The target is a recombinase family protein from Bacillota.

Target sequence: MKKKLKAWIFCRVAPHSPTSLLTFQKEQLEEIAEACNMEVVGTTQVISDGKWLNGFEIKSLLIQIRRKKFDILLINSPYRISIYPDVYEEFETICRLYNVKVLTYMDYISK

Starting binder: MSREELERKIREKIELFKKNLDKVPPEIAKVFEKRAKEFEENPNLSLEDLRRILSSLSLVDVFVN

In silico complex, binder last:
Amino acid sequence: MKKKLKAWIFCRVAPHSPTSLLTFQKEQLEEIAEACNMEVVGTTQVISDGKWLNGFEIKSLLIQIRRKKFDILLINSPYRISIYPDVYEEFETICRLYNVKVLTYMDYISK
Amino acid sequence: MSREELERKIREKIELFKKNLDKVPPEIAKVFEKRAKEFEENPNLSLEDLRRILSSLSLVDVFVN
């Protein structure tokens, strides 16, 4: 078998959301990783309103992307990274520059 | 966050970007230049536009630390 792709799971819910919502997102993305035979090498879970890309957890994720520590970023939807579509596109461009592919849950289930 | 605080933080990110231009890949640098111009040329931006601009320019941090 060829070397497994390395995946990073990113989950975000709004402030005051039940913690079970983070677990639910994580479980959905773990299902993708297992179905696609990916090795999960990290998980980031954030409670924030999605307006800022400068929190500790987001900065930590961006450092891992810059360092090329994984191949696939698994997220539920672009909205989990940013509520602003153009800011998400900028984030995805950064991922692409460092050879990280973003795979969303919605992309996966639509196949 | 107040309008004044948003504008201050945006100016801080623009300064950080300008001081570290050589560390920012050209494709993204063009985006940050556009955001800075959008801020500097439009005195009546909505609060939501200011938040969006700050969120975009905060990505500068990836390249400087």

Every structure and binding outcome described here is a computer prediction, not a measurement.

The first candidate makes the change L59K in the binder's third helix, where the leucine rests against target L53, E90 and I94. Assessed for binding, it is predicted to hold the target less strongly than the starting design, which remains the incumbent. The lysine reaches target L53 and L62 and forms a salt bridge with E90, but leaves I94. The ion pair probably does not repay the cost of putting a charge among hydrophobic side chains.

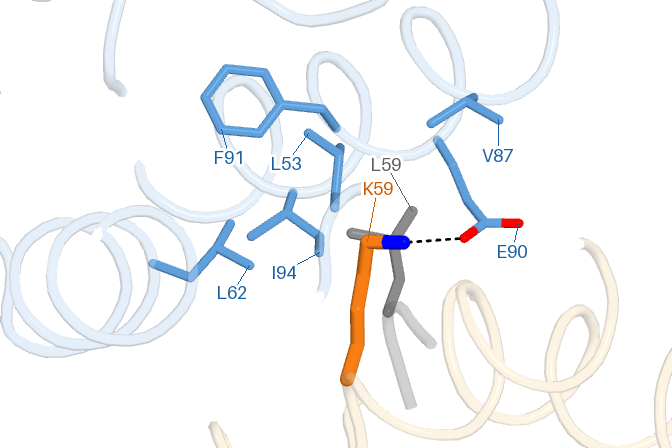
Binder change L59K near target L53, L62, E90 and I94, with the old side chain gray, the new one orange and target residues blue. Only one of the repeated predictions is pictured each time, with dashes for its possible hydrogen bonds; the description keeps to bonds found in a majority of the models.

F63Y adds a hydroxyl to a ring near the end of helix 3 that lies against target I94 and Y98. Relative to the incumbent, this makes a much poorer predicted binder. The tyrosine touches target R66 instead of either former partner, perhaps because its polar tip is hard to accommodate where the phenylalanine sat.

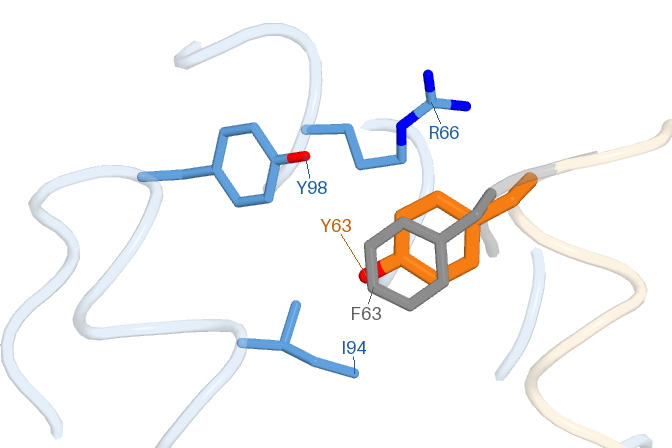
F63Y with target R66, I94 and Y98.

The next candidate combines S56A and V62I, both in helix 3. S56 hydrogen-bonds to target E90, while V62 touches target L62 and makes a backbone hydrogen bond to R66. The pair seems to help predicted binding greatly, and becomes the incumbent. A56 only grazes E90, while I62 keeps the valine's contacts and adds target I63 and I94. Fuller hydrophobic packing could explain the gain, as could removing a hydroxyl that is costly to bury, but neither change is tested alone.

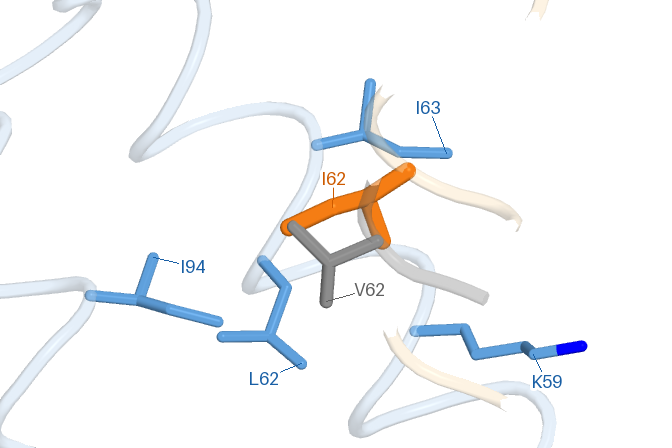
V62I with target K59, L62, I63 and I94.

S55W comes together with I62M. In the incumbent, S55 in helix 3 touches target W52 and hydrogen-bonds to the backbone of L53, and I62 meets target L62, I63 and I94. I read the prediction as a large loss for binding. The tryptophan touches target W52, L53, V87 and F91 but gives up the hydrogen bond, and the methionine trades target I63 for Y98. Crowding beside the target's W52 loop is plausible, though either change could be responsible.

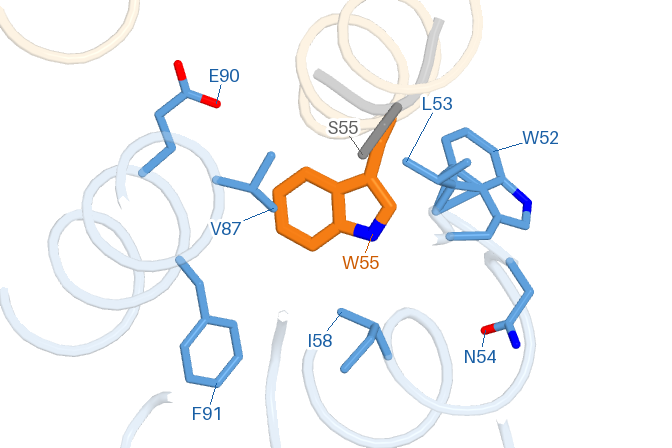
S55W with target W52, L53, V87 and F91.

S58Q lengthens a helix 3 serine that only brushes target N54 and K59. The variant is predicted to bind less strongly than the incumbent. The glutamine touches N54 and hydrogen-bonds to K59 and the L53 backbone, while binder D61 loses its packing against K59. The new bonds may do little more than replace bonds to water, at the cost of pinning down a flexible side chain.

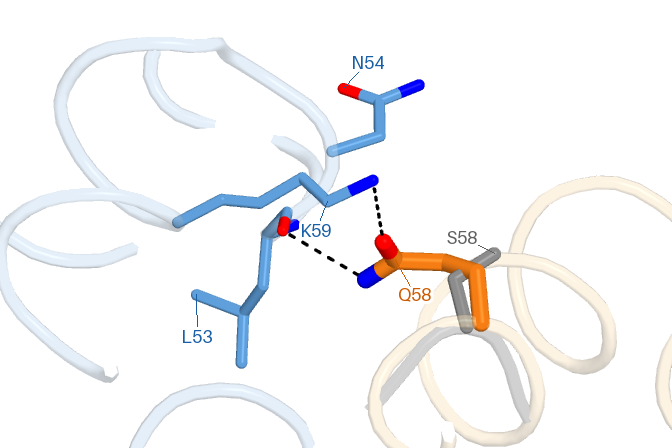
S58Q with target L53, N54 and K59.

V31I adds a methyl group in helix 2, where the valine sits against target E90. The change makes a better predicted binder, and this candidate becomes the incumbent, carrying S56A, V62I and V31I. The isoleucine spans E90 and T93, taking over the T93 contact from binder I28. It probably covers the nonpolar parts of these target side chains more fully.

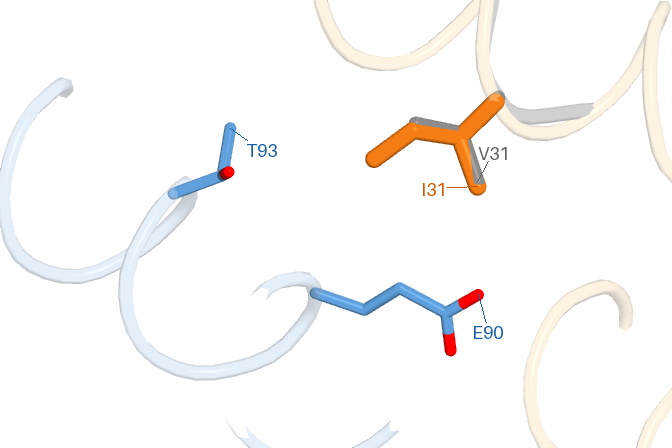
V31I with target E90 and T93.

E48V and F63S alter opposite ends of helix 3. E48 touches target W52 and hydrogen-bonds to Y84, and F63 now lies against target R66 and Y98. Together the changes seem to hurt badly in the prediction. V48 hardly reaches Y84, and S63 hardly reaches R66. A hydrogen bond and an aromatic contact disappear at once, so the cost cannot be divided between them.

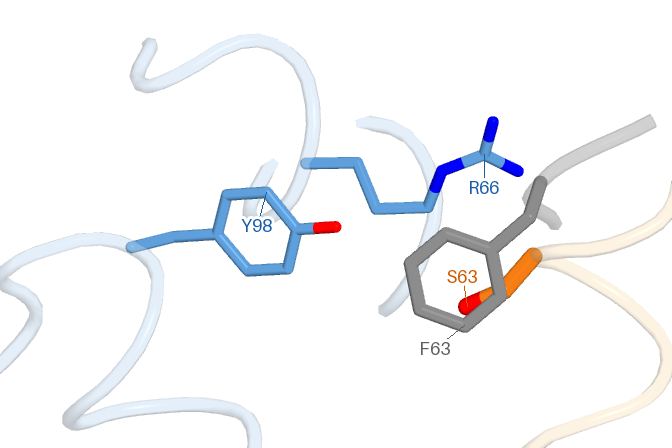
F63S with target R66 and Y98.

R52E reverses the charge of a helix 3 arginine that touches target W52 and forms a salt bridge with D86. On the prediction, I count this as a loss for binding. The glutamate touches W52 and V87 but puts a negative charge near D86, and binder R35 also loses its salt bridge to that aspartate. This acidic part of the target appears to prefer a positive partner.

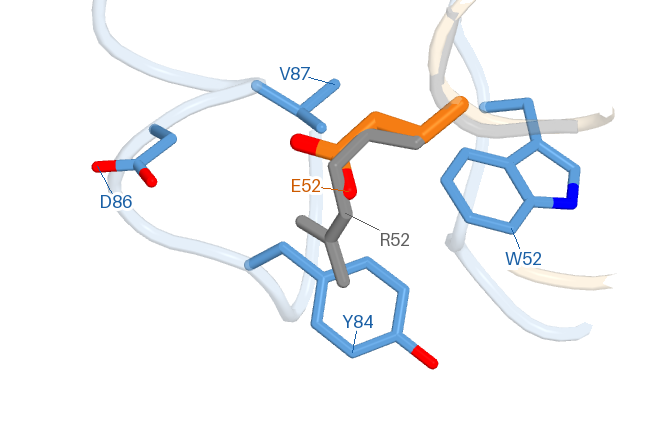
R52E with target W52, Y84, D86 and V87.

S55A removes the hydroxyl from the serine that touches target W52 and bonds to the L53 backbone. The variant is expected to bind far less strongly than the incumbent. The alanine contacts target W52, Y84 and V87, but makes no hydrogen bond. Since so small a change should cause no crowding, the serine's bond to the loop is probably valuable in itself.

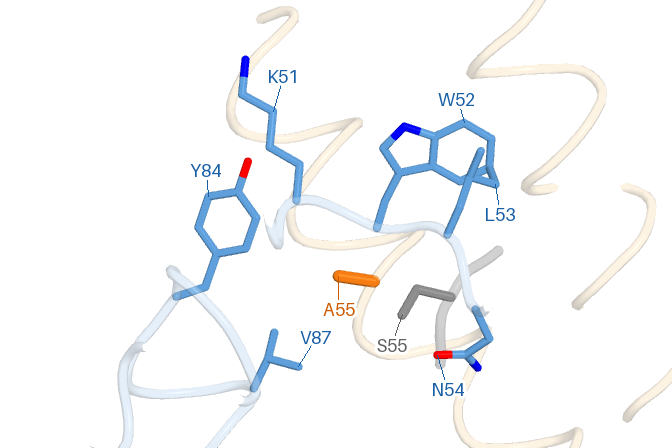
S55A with target W52, L53, Y84 and V87.

R51K exchanges one basic residue for another in helix 3, where the arginine leans on target W52. The result is an equivalent predicted binder, and the incumbent stays. The lysine keeps the W52 contact, and binder E48 gains a salt bridge to the target's own K51 without evident benefit. The arginine's guanidinium group seems dispensable here.

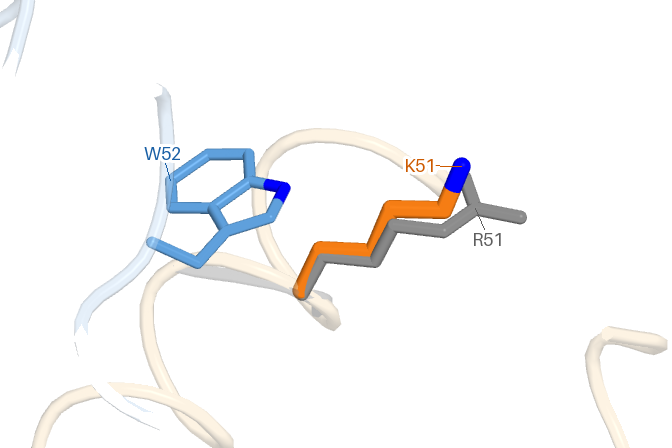
R51K with target W52.

S55E puts a longer, charged side chain in place of the serine beside target W52 and the L53 backbone. The change seems to hurt predicted binding severely. The glutamate hydrogen-bonds to the backbone of both residues and touches target K51, L53 and Y84, but binder E48 and R52 lose contact with W52. Hydrogen bonding alone is apparently not enough, and the site probably also needs a small, uncharged residue.

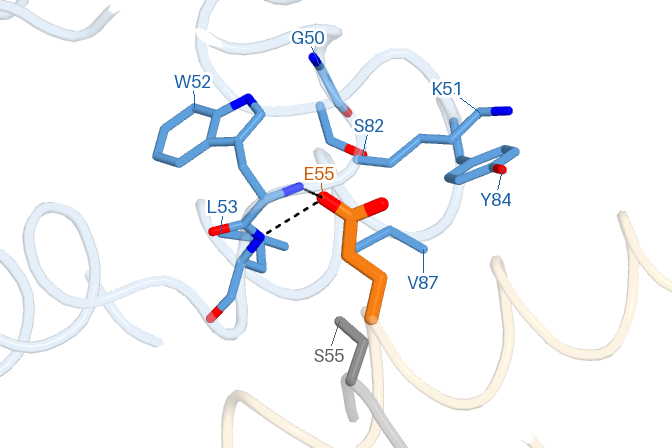
S55E with target K51, W52, L53 and Y84.

I62T puts a smaller, more polar residue where the isoleucine meets target L62, I63 and I94 and bonds through its backbone to R66. As I read it, this is a non-event for predicted binding, and I62 is kept. The threonine touches target L62 and R66, while binder F63 picks up I94, which may compensate. This tolerance cautions against crediting the earlier paired gain to V62I alone.

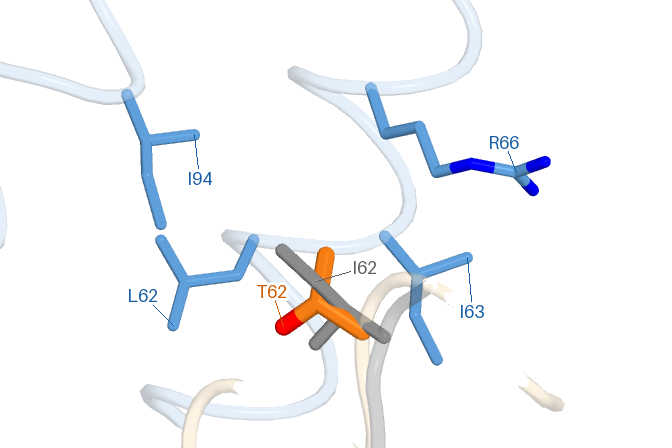
I62T with target L62, I63, R66 and I94.

R35I and E48M replace charged residues with hydrophobic ones. R35, in helix 2, forms salt bridges with target D86 and E90, and E48 touches target W52 and bonds to Y84. Predicted binding is far weaker than the incumbent's. I35 finds no lasting partner, M48 keeps only W52, and binder I28 and I31 lose contacts with the target helix. Helix 2 may have lost an electrostatic anchor, although the missing Y84 bond could matter too.

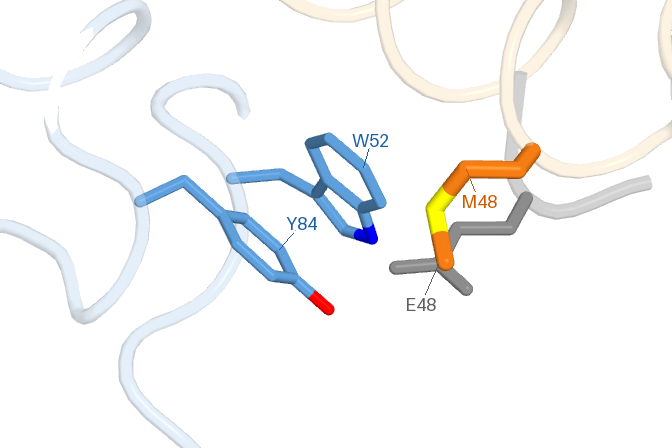
E48M with target W52 and Y84.

F63W enlarges the ring that rests against target R66 and Y98. The candidate is predicted to be about as good a binder as the incumbent, so F63 stays. The tryptophan touches R66 and I94 and hydrogen-bonds to Y98, while binder I62 loses target I63 and I94, so gains and losses may cancel. Size alone is therefore unlikely to explain the tyrosine result, though that change was made in the starting design.

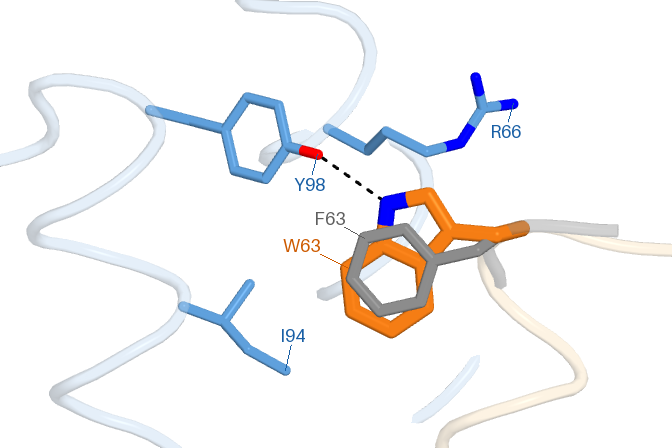
F63W with target R66, I94 and Y98.

R51H puts a shorter, mostly neutral ring in place of the arginine that leans on target W52. The change seems to do little to predicted binding and is not carried forward. The histidine keeps that contact, and the rest of the interface holds. As with lysine, touching W52 appears to be enough, without any need for arginine in particular.

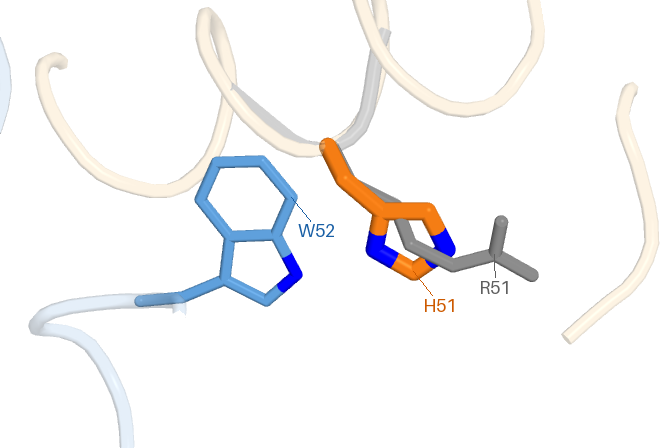
R51H with target W52.

I31S swaps the isoleucine spanning target E90 and T93 for a small polar residue. I take the prediction as a loss for binding. The serine still touches E90 and hydrogen-bonds to it, but leaves T93 to binder I28. With isoleucine ahead of both valine and serine, nonpolar bulk seems worth more here than a hydrogen bond.

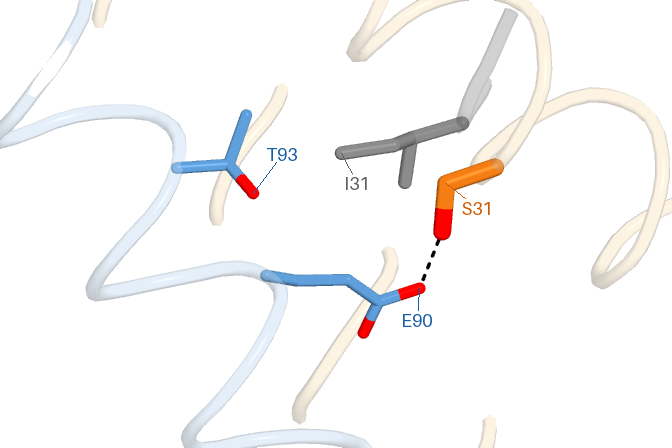
I31S with target E90 and T93.

E27N and E48L each remove a glutamate. E27, in helix 2, touches target T93 and forms a salt bridge with R96, while E48 touches target W52 and bonds to Y84. The variant is modelled as binding much less strongly than the incumbent. N27 only skims target T93 and L97, and L48 keeps W52 alone. Every replacement of E48 has lost the Y84 bond and fared badly, which suggests the bond matters, but each came with another change.

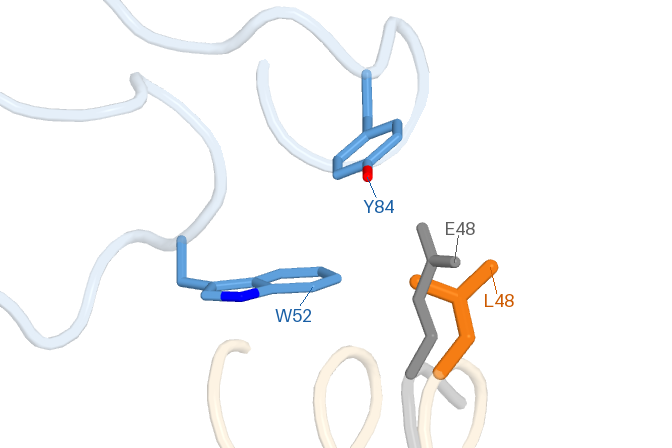
E48L with target W52 and Y84.

R51M and R52Y replace neighbouring arginines, both of which touch target W52, with R52 also forming the salt bridge to D86. The pair makes a far poorer predicted binder than the incumbent. M51 keeps W52, and Y52 touches W52, D86 and V87, but neither position 52 nor binder R35 now forms a salt bridge with D86. Given the tolerance at position 51 and the R52E result, R52Y is the likelier cause, though it is not isolated.

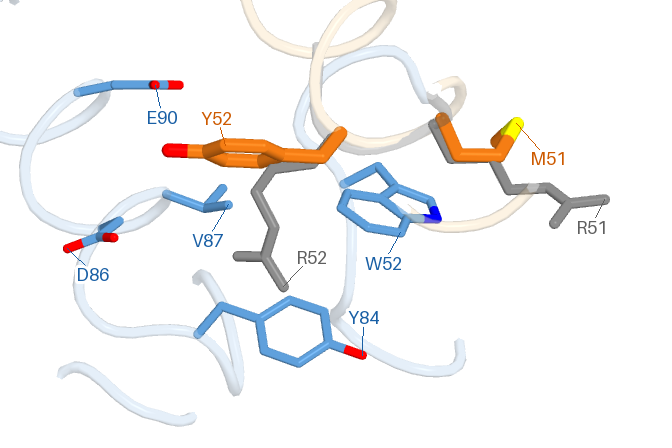
R52Y and R51M with target W52, Y84, D86 and V87.

S55K and L59A change the serine that bonds to the target's L53 backbone and the leucine that lies against target L53 and I94. The combination seems to hurt predicted binding greatly. The binder cannot be placed reliably on the target, so no new contacts can be read. A long, charged residue at 55 and lost hydrophobic bulk at 59 could each contribute.

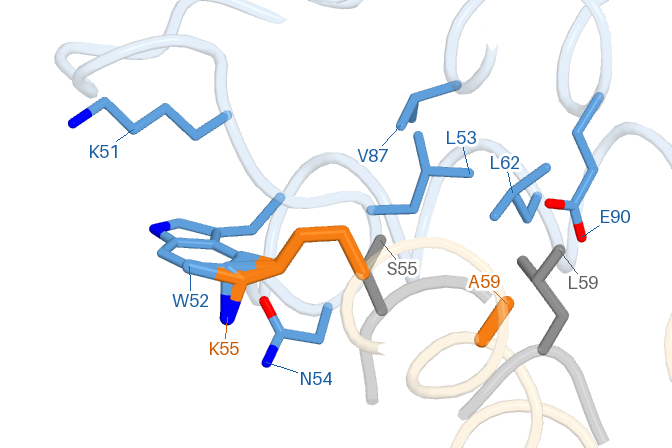
S55K and L59A with target W52, L53, L62 and E90.

The best design overall is the incumbent carrying V31I, S56A and V62I. It is predicted to bind far better than the starting design, and its interface is modelled with confidence.

Final binder: MSREELERKIREKIELFKKNLDKVPPEIAKIFEKRAKEFEENPNLSLEDLRRILSALSLVDIFVN

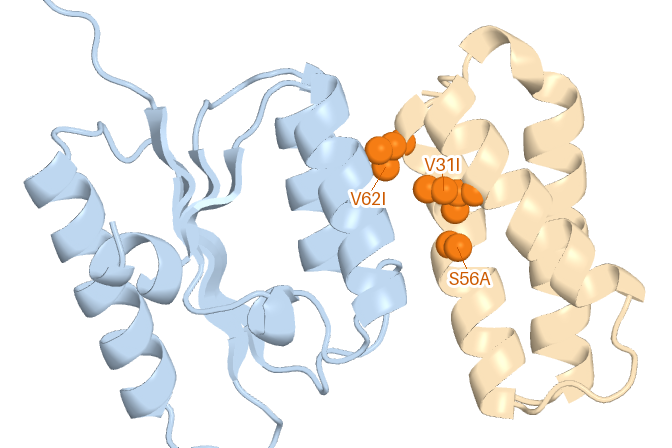
The final complex, with the target pale blue, the binder pale orange and the side chains that differ from the start shown as orange spheres.

Against this target, the predictions favor a hydrophobic centre with well-placed polar contacts around it. In helix 3, they favor leucine at binder position 59 against target L53 and I94, and phenylalanine or tryptophan at 63 beside target R66 and Y98. Alanine at 56 and isoleucine at 62 are favored as a pair, although threonine does about as well at 62. In helix 2, they favor isoleucine at 31 across target E90 and T93, with I28 beside it covering I94 and L97.

Among the polar positions, the clearest preferences are serine at 55, bonded to the backbone of the target's W52 loop, and arginine at 52, facing target D86. Binder R35, E27 and E48 also look worth keeping for their links to target D86 and E90, R96, and Y84 respectively, though that evidence comes only from paired changes. Position 51 is freer, accepting arginine, lysine or histidine against target W52.

The predictions argue against replacing S55, putting lysine at 59 or an acid at 52, and using serine at 31, glutamine at 58 or tyrosine at 63. They also warn against pursuing new polar bonds for their own sake, since L59K, S58Q, S55E and I31S each add such a bond and each weaken predicted binding.